Designing an antibody Fv against a Mur ligase domain

The target is the Mur ligase C-terminal domain-containing protein from Alphaproteobacteria.

Target sequence: MGKIGSVSFVNDSKATNAEAAEKALTSFENIFWIAGGREKAGGIASLEPHFGRISRAFLIGEARDSFAKTLTGGVPTVLCENLAQATVAAAEAARRAGGDAVVLLSPAAASFDQFTSFEVRGDTFRDAVTTLIAETK

Starting Fv, numbered sequentially along each chain: VH: EVQLVESGGGLVQPGGSLRLSCAASGFTDGYYTFHWVRQAPGKGLEWVASIDLSDGSTSYADSVKGRFTISADTSKNTAYLQMNSLRAEDTAVYYCARDDLYTVVGFYLVYWGQGTLVTVSS VL: DIQMTQSPSSLSASVGDRVTITCRASQSIMFSLAWYQQKPGKAPKLLIYSAIFLASGVPSRFSGSRSGTDFTLTISSLQPEDFATYYCQQVFTDPSTFGQGTKVEIK

Backbone model:
């Protein structure tokens, strides 16, 4: 989807529940994870085996307080007002952390609290990333 | 109760040396960056140095490179600034500051000490 | 080194006024900018990090914005406790650098 230095950006907006998000989380390490939206039954508790892959979580939407509770003690979190803010925060954190980092939008939640569809959520992330990449050139 | 307390400031002649200490207490994590920021009387802020406690890496402002050394003793939660070859323009209040790993990444100065005055004068 | 140029150097304002302070970076720093408030005899206090995020405990009348290399701190309705000197800081690359400061005074 794009890079800034050693930071890769991955758009998995179609991950509308924890099971869907698991595939993306297991594909990467040093993940700066953007998650949240309208929570599904069970939340993100089933993802606990993979918390070690996540360096920091950037939480949005109705689920952000619930996800923060589940992540307590396992993954440092940042509460964000919207996806554009979360994208900026995650990119800055990833750049400063160093190594081969991944900024991953894999929300593990439905999009309808903030977006008309998960495609629009994905487009919003793509636009934010495109802006960030343009500003580094 | 999070607290940073600087000490070691005072009057010193040009060419002299001084060592500042920054004692941290009340923090619940051990992975953070200490910074020194100075402010000459009636002037603005100037970043001086930082040390990243996770790997010991250091960084310095050009105005102090080769003369100042930042270090830390993690067992005491204390950072130090060794200042050698002091000049009149080094006269300032020296602040110790640090990040908050749970809220702000690495380089944003969330916690500040009260400052310690260094006066370099003949 | 990246230079940060603040404007204005000082301003006078009344309680309730909308106040804006600008900081310009000499090169691209993306969103890696902080705003601090400092009162006489006190250490600075972080207001804004990553150009646009409000630090913990900071009133919502403070906001940050960015347009290219121009960064703005806005106080939507100035309060008596907001009379202070304000500094920007780039944290994009070492050495980190501050702007020269903007003093906000009572009109």
């Amino acid at each position: 989807m794009g890079k800034i230095g050693s930071v890769s950006f991955v758009n998995d907006s179609k991950a509308t529940n924890a099971e869907a998000a698991e595939k993306a989380l297991t594909s990467f390490e040093n993940i700066f994870w953007i998650a949240g939206g309208r929570e599904k039954a069970g939340g993100i508790a089933s993802l606990e085996p993979h918390f070690g892959r996540i360096s920091r979580a950037f939480l949005i939407g109705e689920a952000r307080d619930s996800f923060a509770k589940t992540l307590t003690g396992g993954v440092p979190t940042v509460l964000c007002e919207n996806l554009a803010q979360a994208t900026v925060a995650a990119a800055e954190a990833a750049r400063r952390a160093g190594g081969d980092a991944v900024v991953l939008l894999s929300p593990a939640a439905a999009s309808f609290d903030q977006f008309t569809s998960f495609e629009v959520r994905g487009d919003t992330f793509r636009d934010a990333v495109t802006t960030l990449i343009a500003e580094t050139k | 109760e999070v607290q940073l307390v600087e000490s070691g400031g005072g009057l010193v002649q040009p060419g002299g040396s001084l060592r500042l200490s920054c004692a941290a207490s009340g923090f619940t994590d051990g992975y953070y960056t200490f910074h020194w920021v100075r402010q000459a009387p009636g002037k603005g802020l100037e970043w001086v140095a930082s040390i990243d406690l996770s790997d010991g890496s250091t960084s310095y402002a050009d105005s102090v490179k080769g003369r100042f050394t930042i270090s830390a003793d993690t067992s005491k939660n204390t950072a130090y600034l060794q200042m050698n070859s002091l000049r009149a323009e080094d006269t300032a209040v020296y602040y110790c500051a640090r990040d908050d790993l749970y809220t702000v990444v690495g380089f944003y100065l969330v916690y500040w000490g009260q400052g310690t005055l260094v006066t370099v004068s003949s | 080194d990246i230079q940060m140029t603040q404007s204005p150097s000082s301003l006078s304002a009344s309680v309730g006024d909308r106040v804006t302070i600008t900081c310009r970076a000499s090169q691209s720093i993306m969103f890696s900018l902080a705003w601090y408030q400092q009162k006489p005899g006190k250490a600075p206090k972080l207001l804004i990090y990553s150009a646009i995020f409000l630090a913990s405990g900071v009133p919502s009348r403070f906001s940050g914005s960015r347009s290219g290399t121009d960064f703005t701190l806005t106080i939507s309705s100035l309060q008596p406790e907001d009379f202070a000197t304000y500094y920007c800081q780039q944290v994009f690359t070492d050495p980190s650098t501050f702007g020269q400061g903007t003093k906000v005074e009572i009109k």

All structures and effects on binding described here are computed predictions, not measurements.

The first mutant, light-chain F31L+S32R+F53Y, is strongly disfavored by the calculation. In the starting design, the initial incumbent, these positions respectively rest against target L132, hydrogen-bond to target E92 and lie against target Q85. The mutant cannot be placed reliably, and no single replacement can be blamed.

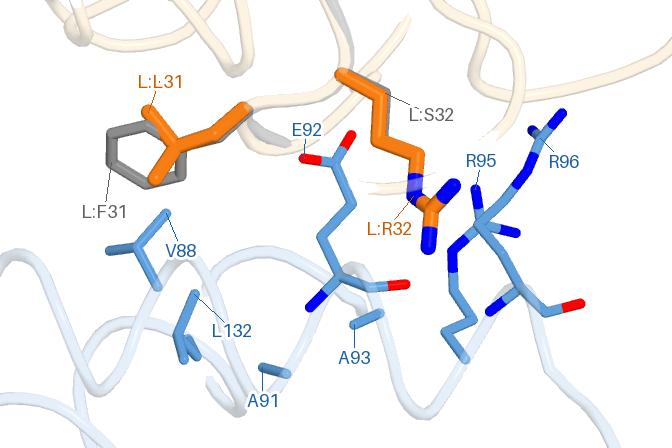
Light-chain F31L+S32R overlaid on the earlier pose near target V88, E92 and L132, with old side chains gray, new ones orange and target residues blue. Here and below, any dashes link polar atoms that lie close in one sampled model; some don't hold up in repeat predictions, and the text doesn't count them.

Light-chain M30L leaves the prediction essentially unchanged. The methionine in CDR-L1 touches target T136, and the similarly hydrophobic leucine touches both T136 and E135. The extra contact brings no evident gain, and the incumbent stays.

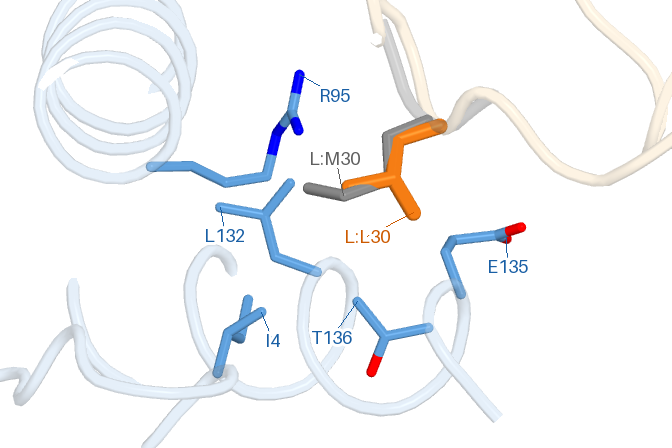
Light-chain M30L near target E135 and T136.

The calculation disfavors light-chain S50R. This CDR-L2 serine hydrogen-bonds to target E92, whereas the arginine mutant has no dependable binding geometry. Arginine complements glutamate in charge, but it is probably too long for a site that a small hydroxyl already reaches.

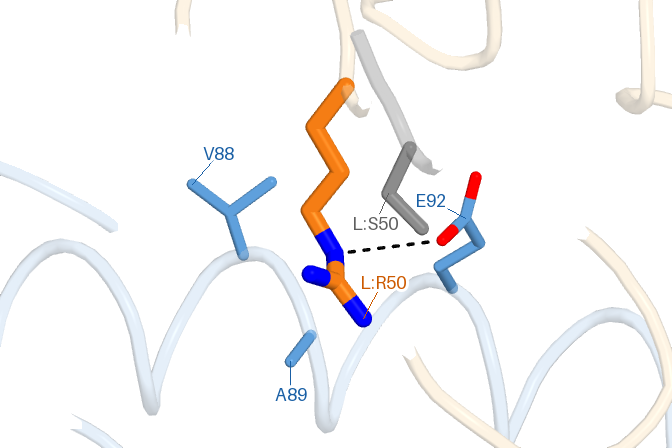
Light-chain S50R beside target V88, A89 and E92.

Light-chain T93W is heavily disfavored. The CDR-L3 threonine only grazes target R96, yet with tryptophan the arrangement of the complex becomes uncertain. So slight a contact does not explain the loss, though the large ring may disturb neighboring light-chain V91 and F92, whose backbones hydrogen-bond to target R96 and R95.

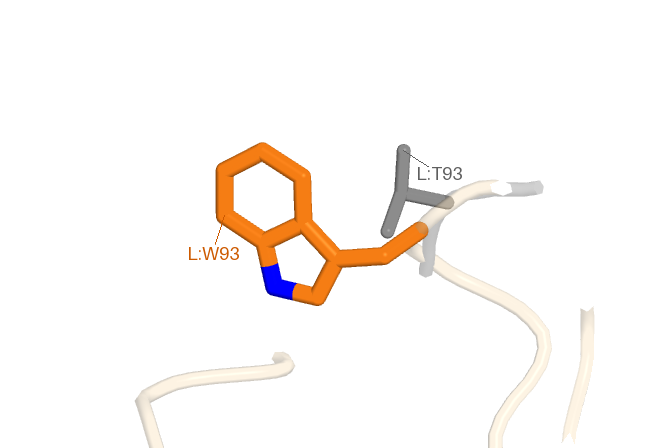
Light-chain T93W overlaid on the earlier pose, with no target residue close enough to draw.

Heavy-chain V105W with light-chain S32E+V91E is disfavored by the calculation. In the incumbent, heavy-chain V105 brushes target R56, light-chain S32 bonds to target E92, and light-chain V91 bonds through its backbone to target R96. The mutant finds no convincing placement. Repulsion between the new E32 and target E92 is plausible, but the other replacements may contribute.

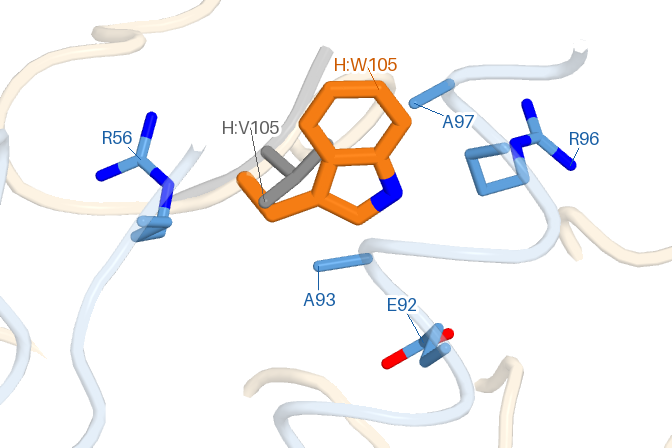
Heavy-chain V105W overlaid on the earlier pose near target R56, E92 and R96.

Combining heavy-chain Y102T with light-chain S50D+T93S gives a strongly disfavored mutant with no reliable pose. Heavy-chain Y102 has no persistent target contact at this stage and light-chain T93 very little, so suspicion falls on S50D, which puts a negative charge where a hydroxyl bonded to target E92. The combination cannot establish this, and the starting design remains the incumbent.

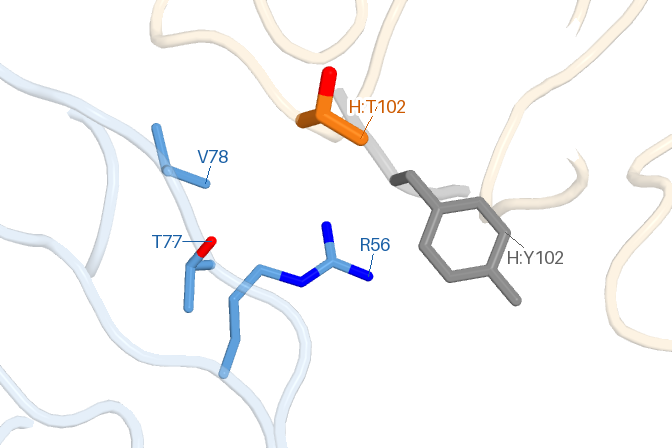
Heavy-chain Y102T near target R56, T77 and V78.

Light-chain F31L on its own is favored by the calculation and becomes the incumbent. Phenylalanine contacts target L132, while leucine reaches both L132 and V88. A branched aliphatic side chain appears to fit these two helical residues better than a flat ring. The first mutant's loss therefore probably involves S32R, F53Y or an interaction among its replacements.

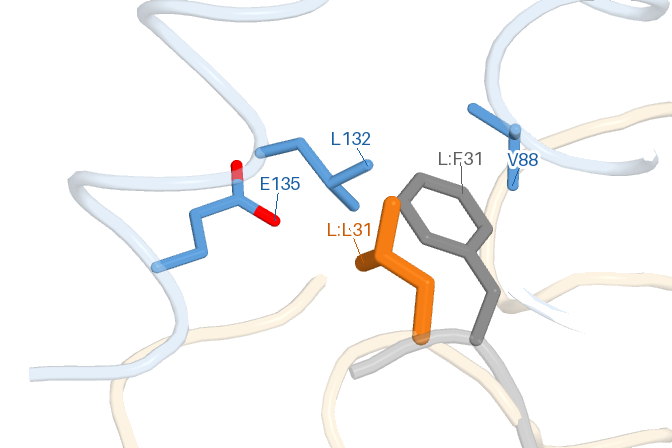
Light-chain F31L beside target V88, L132 and E135.

The calculation favors heavy-chain V104P with light-chain S96Y, and both are carried forward. In CDR-H3, the valine lies against target A89 and E92, but the proline meets V78, C80 and Q85 as the pose shifts. Light-chain position 96 goes from no lasting contact to a glancing one with target R96, and the backbone of heavy-chain L101 gains a hydrogen bond to target R56.

The shift costs the contacts that heavy-chain Y31, heavy-chain Y102 and light-chain M30 had with target P76, L79 and T136, respectively. Proline may brace the loop against a largely nonpolar patch, although its effect is not separated from the tyrosine's.

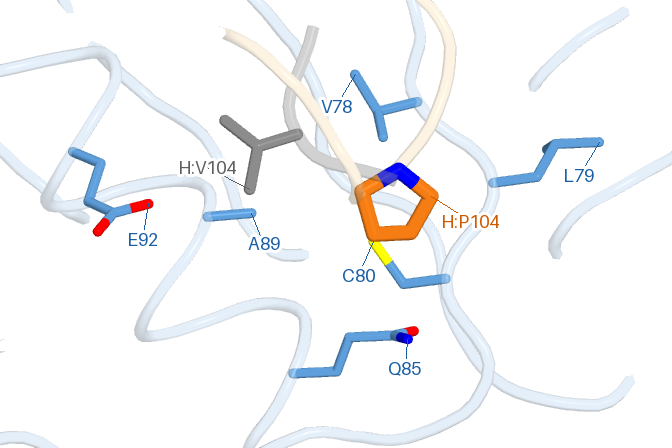
Heavy-chain V104P among target V78, C80, Q85, A89 and E92.

Heavy-chain F107T+Y108K is sharply disfavored. In the incumbent's CDR-H3, F107 covers target A93 and R96, while Y108 both leans on target E92 and hydrogen-bonds to it. Without the two rings, no trustworthy complex emerges. A lysine's charge apparently cannot make up for the lost aromatic surface and hydroxyl, though the share of each replacement is unknown.

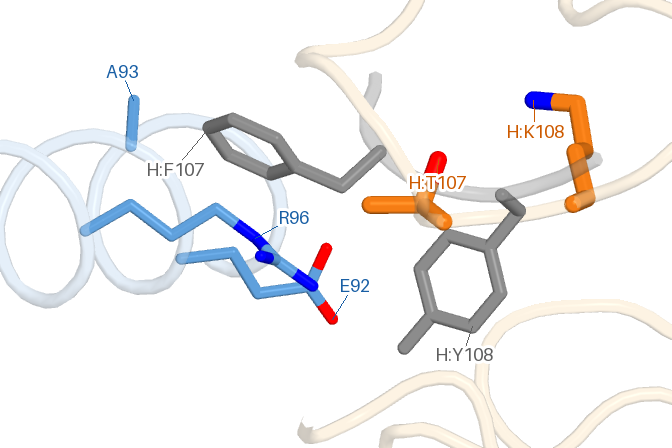
Heavy-chain F107T+Y108K near target E92, A93 and R96.

The calculation is indifferent to light-chain M30L+F92Y. Methionine now touches target I4 and L132, and leucine keeps only I4. Tyrosine retains the phenylalanine's backbone hydrogen bond and packing with target R95, while light-chain Y96 settles against target R96. The added hydroxyl finds no evident use, and the incumbent stands.

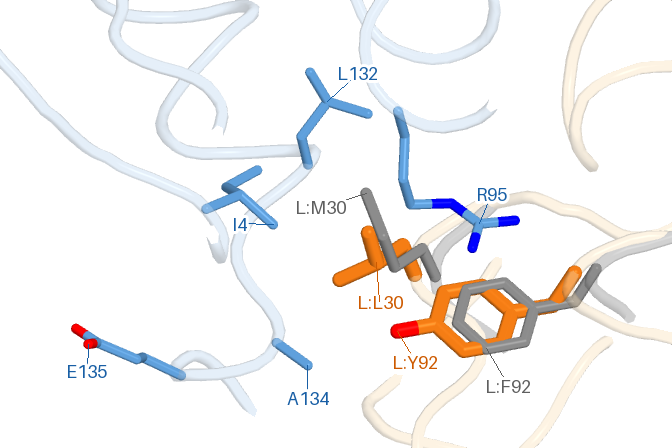
Light-chain M30L+F92Y near target I4, R95 and L132.

Heavy-chain V105A is neither favored nor disfavored, and is not adopted. In the present pose, neither valine nor alanine holds a contact with the target, which probably explains why trimming the side chain matters so little.

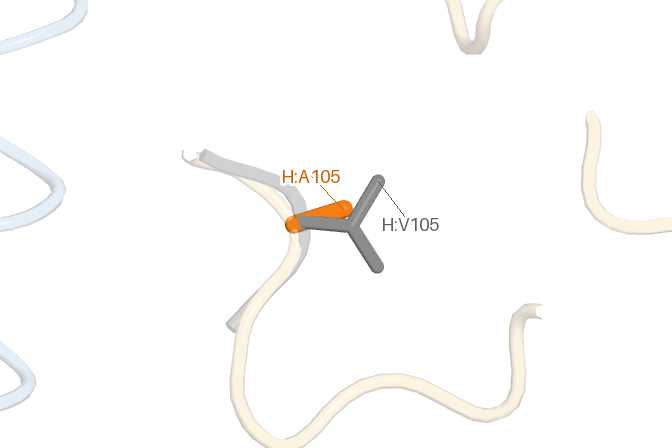
Heavy-chain V105A, with no target residue within drawing range.

Heavy-chain Y31E+D55S with light-chain M30L is favored, and this mutant takes over as the incumbent. Heavy-chain Y31 in CDR-H1 has no stable contact, whereas glutamate forms a salt bridge with target R56. Heavy-chain position 55 stays free of the target as either residue. Light-chain L30 again keeps target I4 and loses L132, and light-chain Y96 again meets target R96. Since those light-chain changes brought no gain earlier, the salt bridge is the likeliest cause, although Y31E is not tested alone.

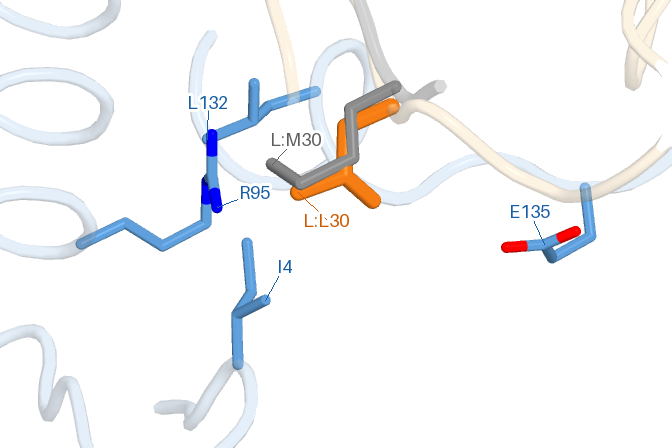
Light-chain M30L near target I4, R95, L132 and E135.

The calculation strongly disfavors heavy-chain Y102K with light-chain F53K+Y96F. In the incumbent, heavy-chain Y102 skims target R56 and P76 through L79, light-chain F53 rests on target Q85 and V88, and light-chain Y96 lies against target R96. The mutant's position is uncertain. Lysine would poorly suit either the nonpolar V88 or the positive R56, but the loss cannot be assigned to one replacement.

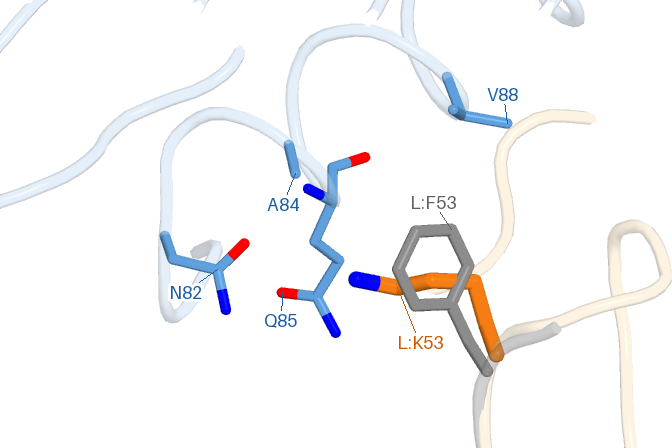
Light-chain F53K overlaid on the earlier pose near target A84, Q85 and V88.

Heavy-chain V110P makes no appreciable difference to the prediction. Neither residue engages the target from this CDR-H3 position. Elsewhere, light-chain framework R66 gains packing and a salt bridge with target E135, but with no overall benefit, so the incumbent is kept.

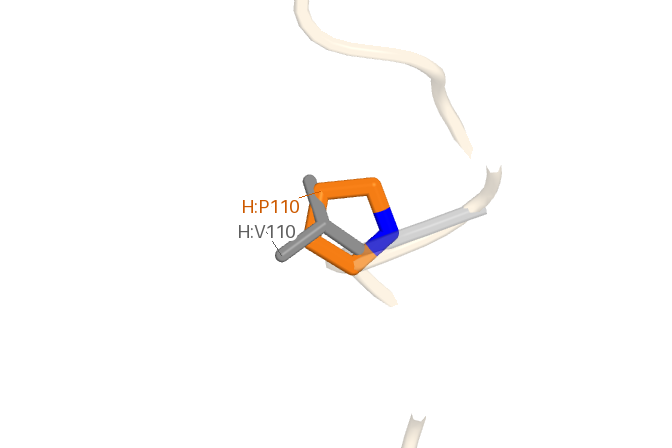
Heavy-chain V110P, with no target residue near enough to show.

Light-chain F92W is also neutral in the calculation and is not retained. Tryptophan, like phenylalanine, lies against target R95 and hydrogen-bonds to it through the backbone. That bond needs no particular ring, and the larger one adds no new partner.

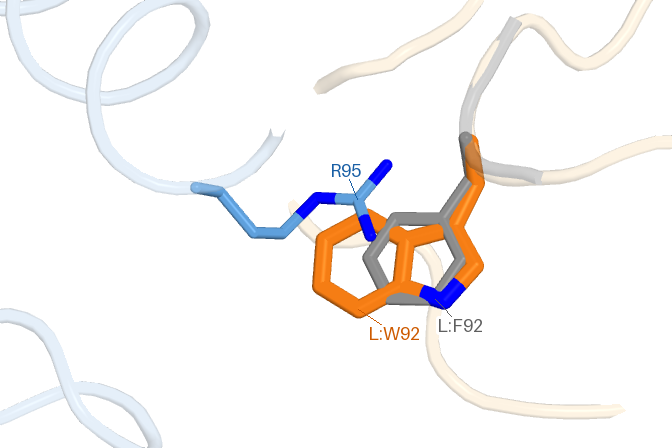
Light-chain F92W beside target R95.

The best design overall carries heavy-chain Y31E+D55S+V104P and light-chain M30L+F31L+S96Y. The calculation strongly favors it over the starting design and models its interface with confidence.

Final sequence: VH: EVQLVESGGGLVQPGGSLRLSCAASGFTDGEYTFHWVRQAPGKGLEWVASIDLSSGSTSYADSVKGRFTISADTSKNTAYLQMNSLRAEDTAVYYCARDDLYTPVGFYLVYWGQGTLVTVSS VL: DIQMTQSPSSLSASVGDRVTITCRASQSILLSLAWYQQKPGKAPKLLIYSAIFLASGVPSRFSGSRSGTDFTLTISSLQPEDFATYYCQQVFTDPYTFGQGTKVEIK

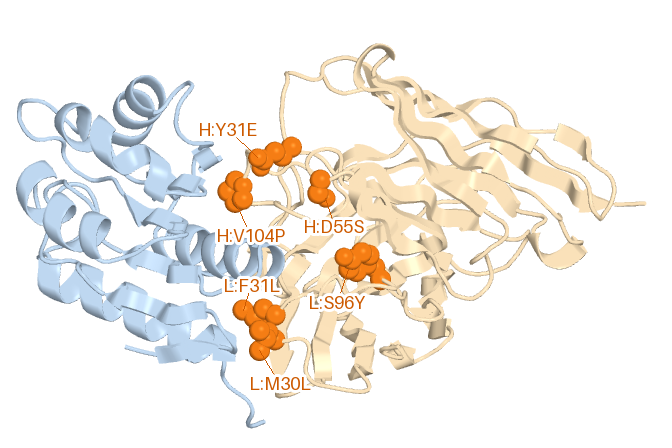
The final complex, with the target pale blue, the binder pale orange and side chains that differ from the start as orange spheres.

The predictions favor a binder built around the target helix running from Q85 to R96. Target E92 takes hydrogen bonds from uncharged hydroxyls at light-chain S32, light-chain S50 and heavy-chain Y108. Target R95 and R96 bond to the backbone of light-chain F92 and V91 and are covered by aromatic rings at heavy-chain F107 and light-chain positions 92 and 96. At light-chain 92, phenylalanine, tyrosine and tryptophan serve about equally.

Around this core, leucine is preferred to phenylalanine at light-chain 31, against target V88 and L132, while light-chain F53 covers target Q85 and V88. Proline at heavy-chain 104, against target V78 to C80, and glutamate at heavy-chain 31, paired with target R56, belong to favored combinations. Light-chain 30 and heavy-chain 105 and 110 tolerate modest nonpolar replacements.

The predictions argue against arginine at light-chain 50 and tryptophan at light-chain 93. Evidence from combined replacements also cautions against removing the aromatic rings that face the helix, and against exchanging any of the hydroxyls around target E92 for a charged side chain.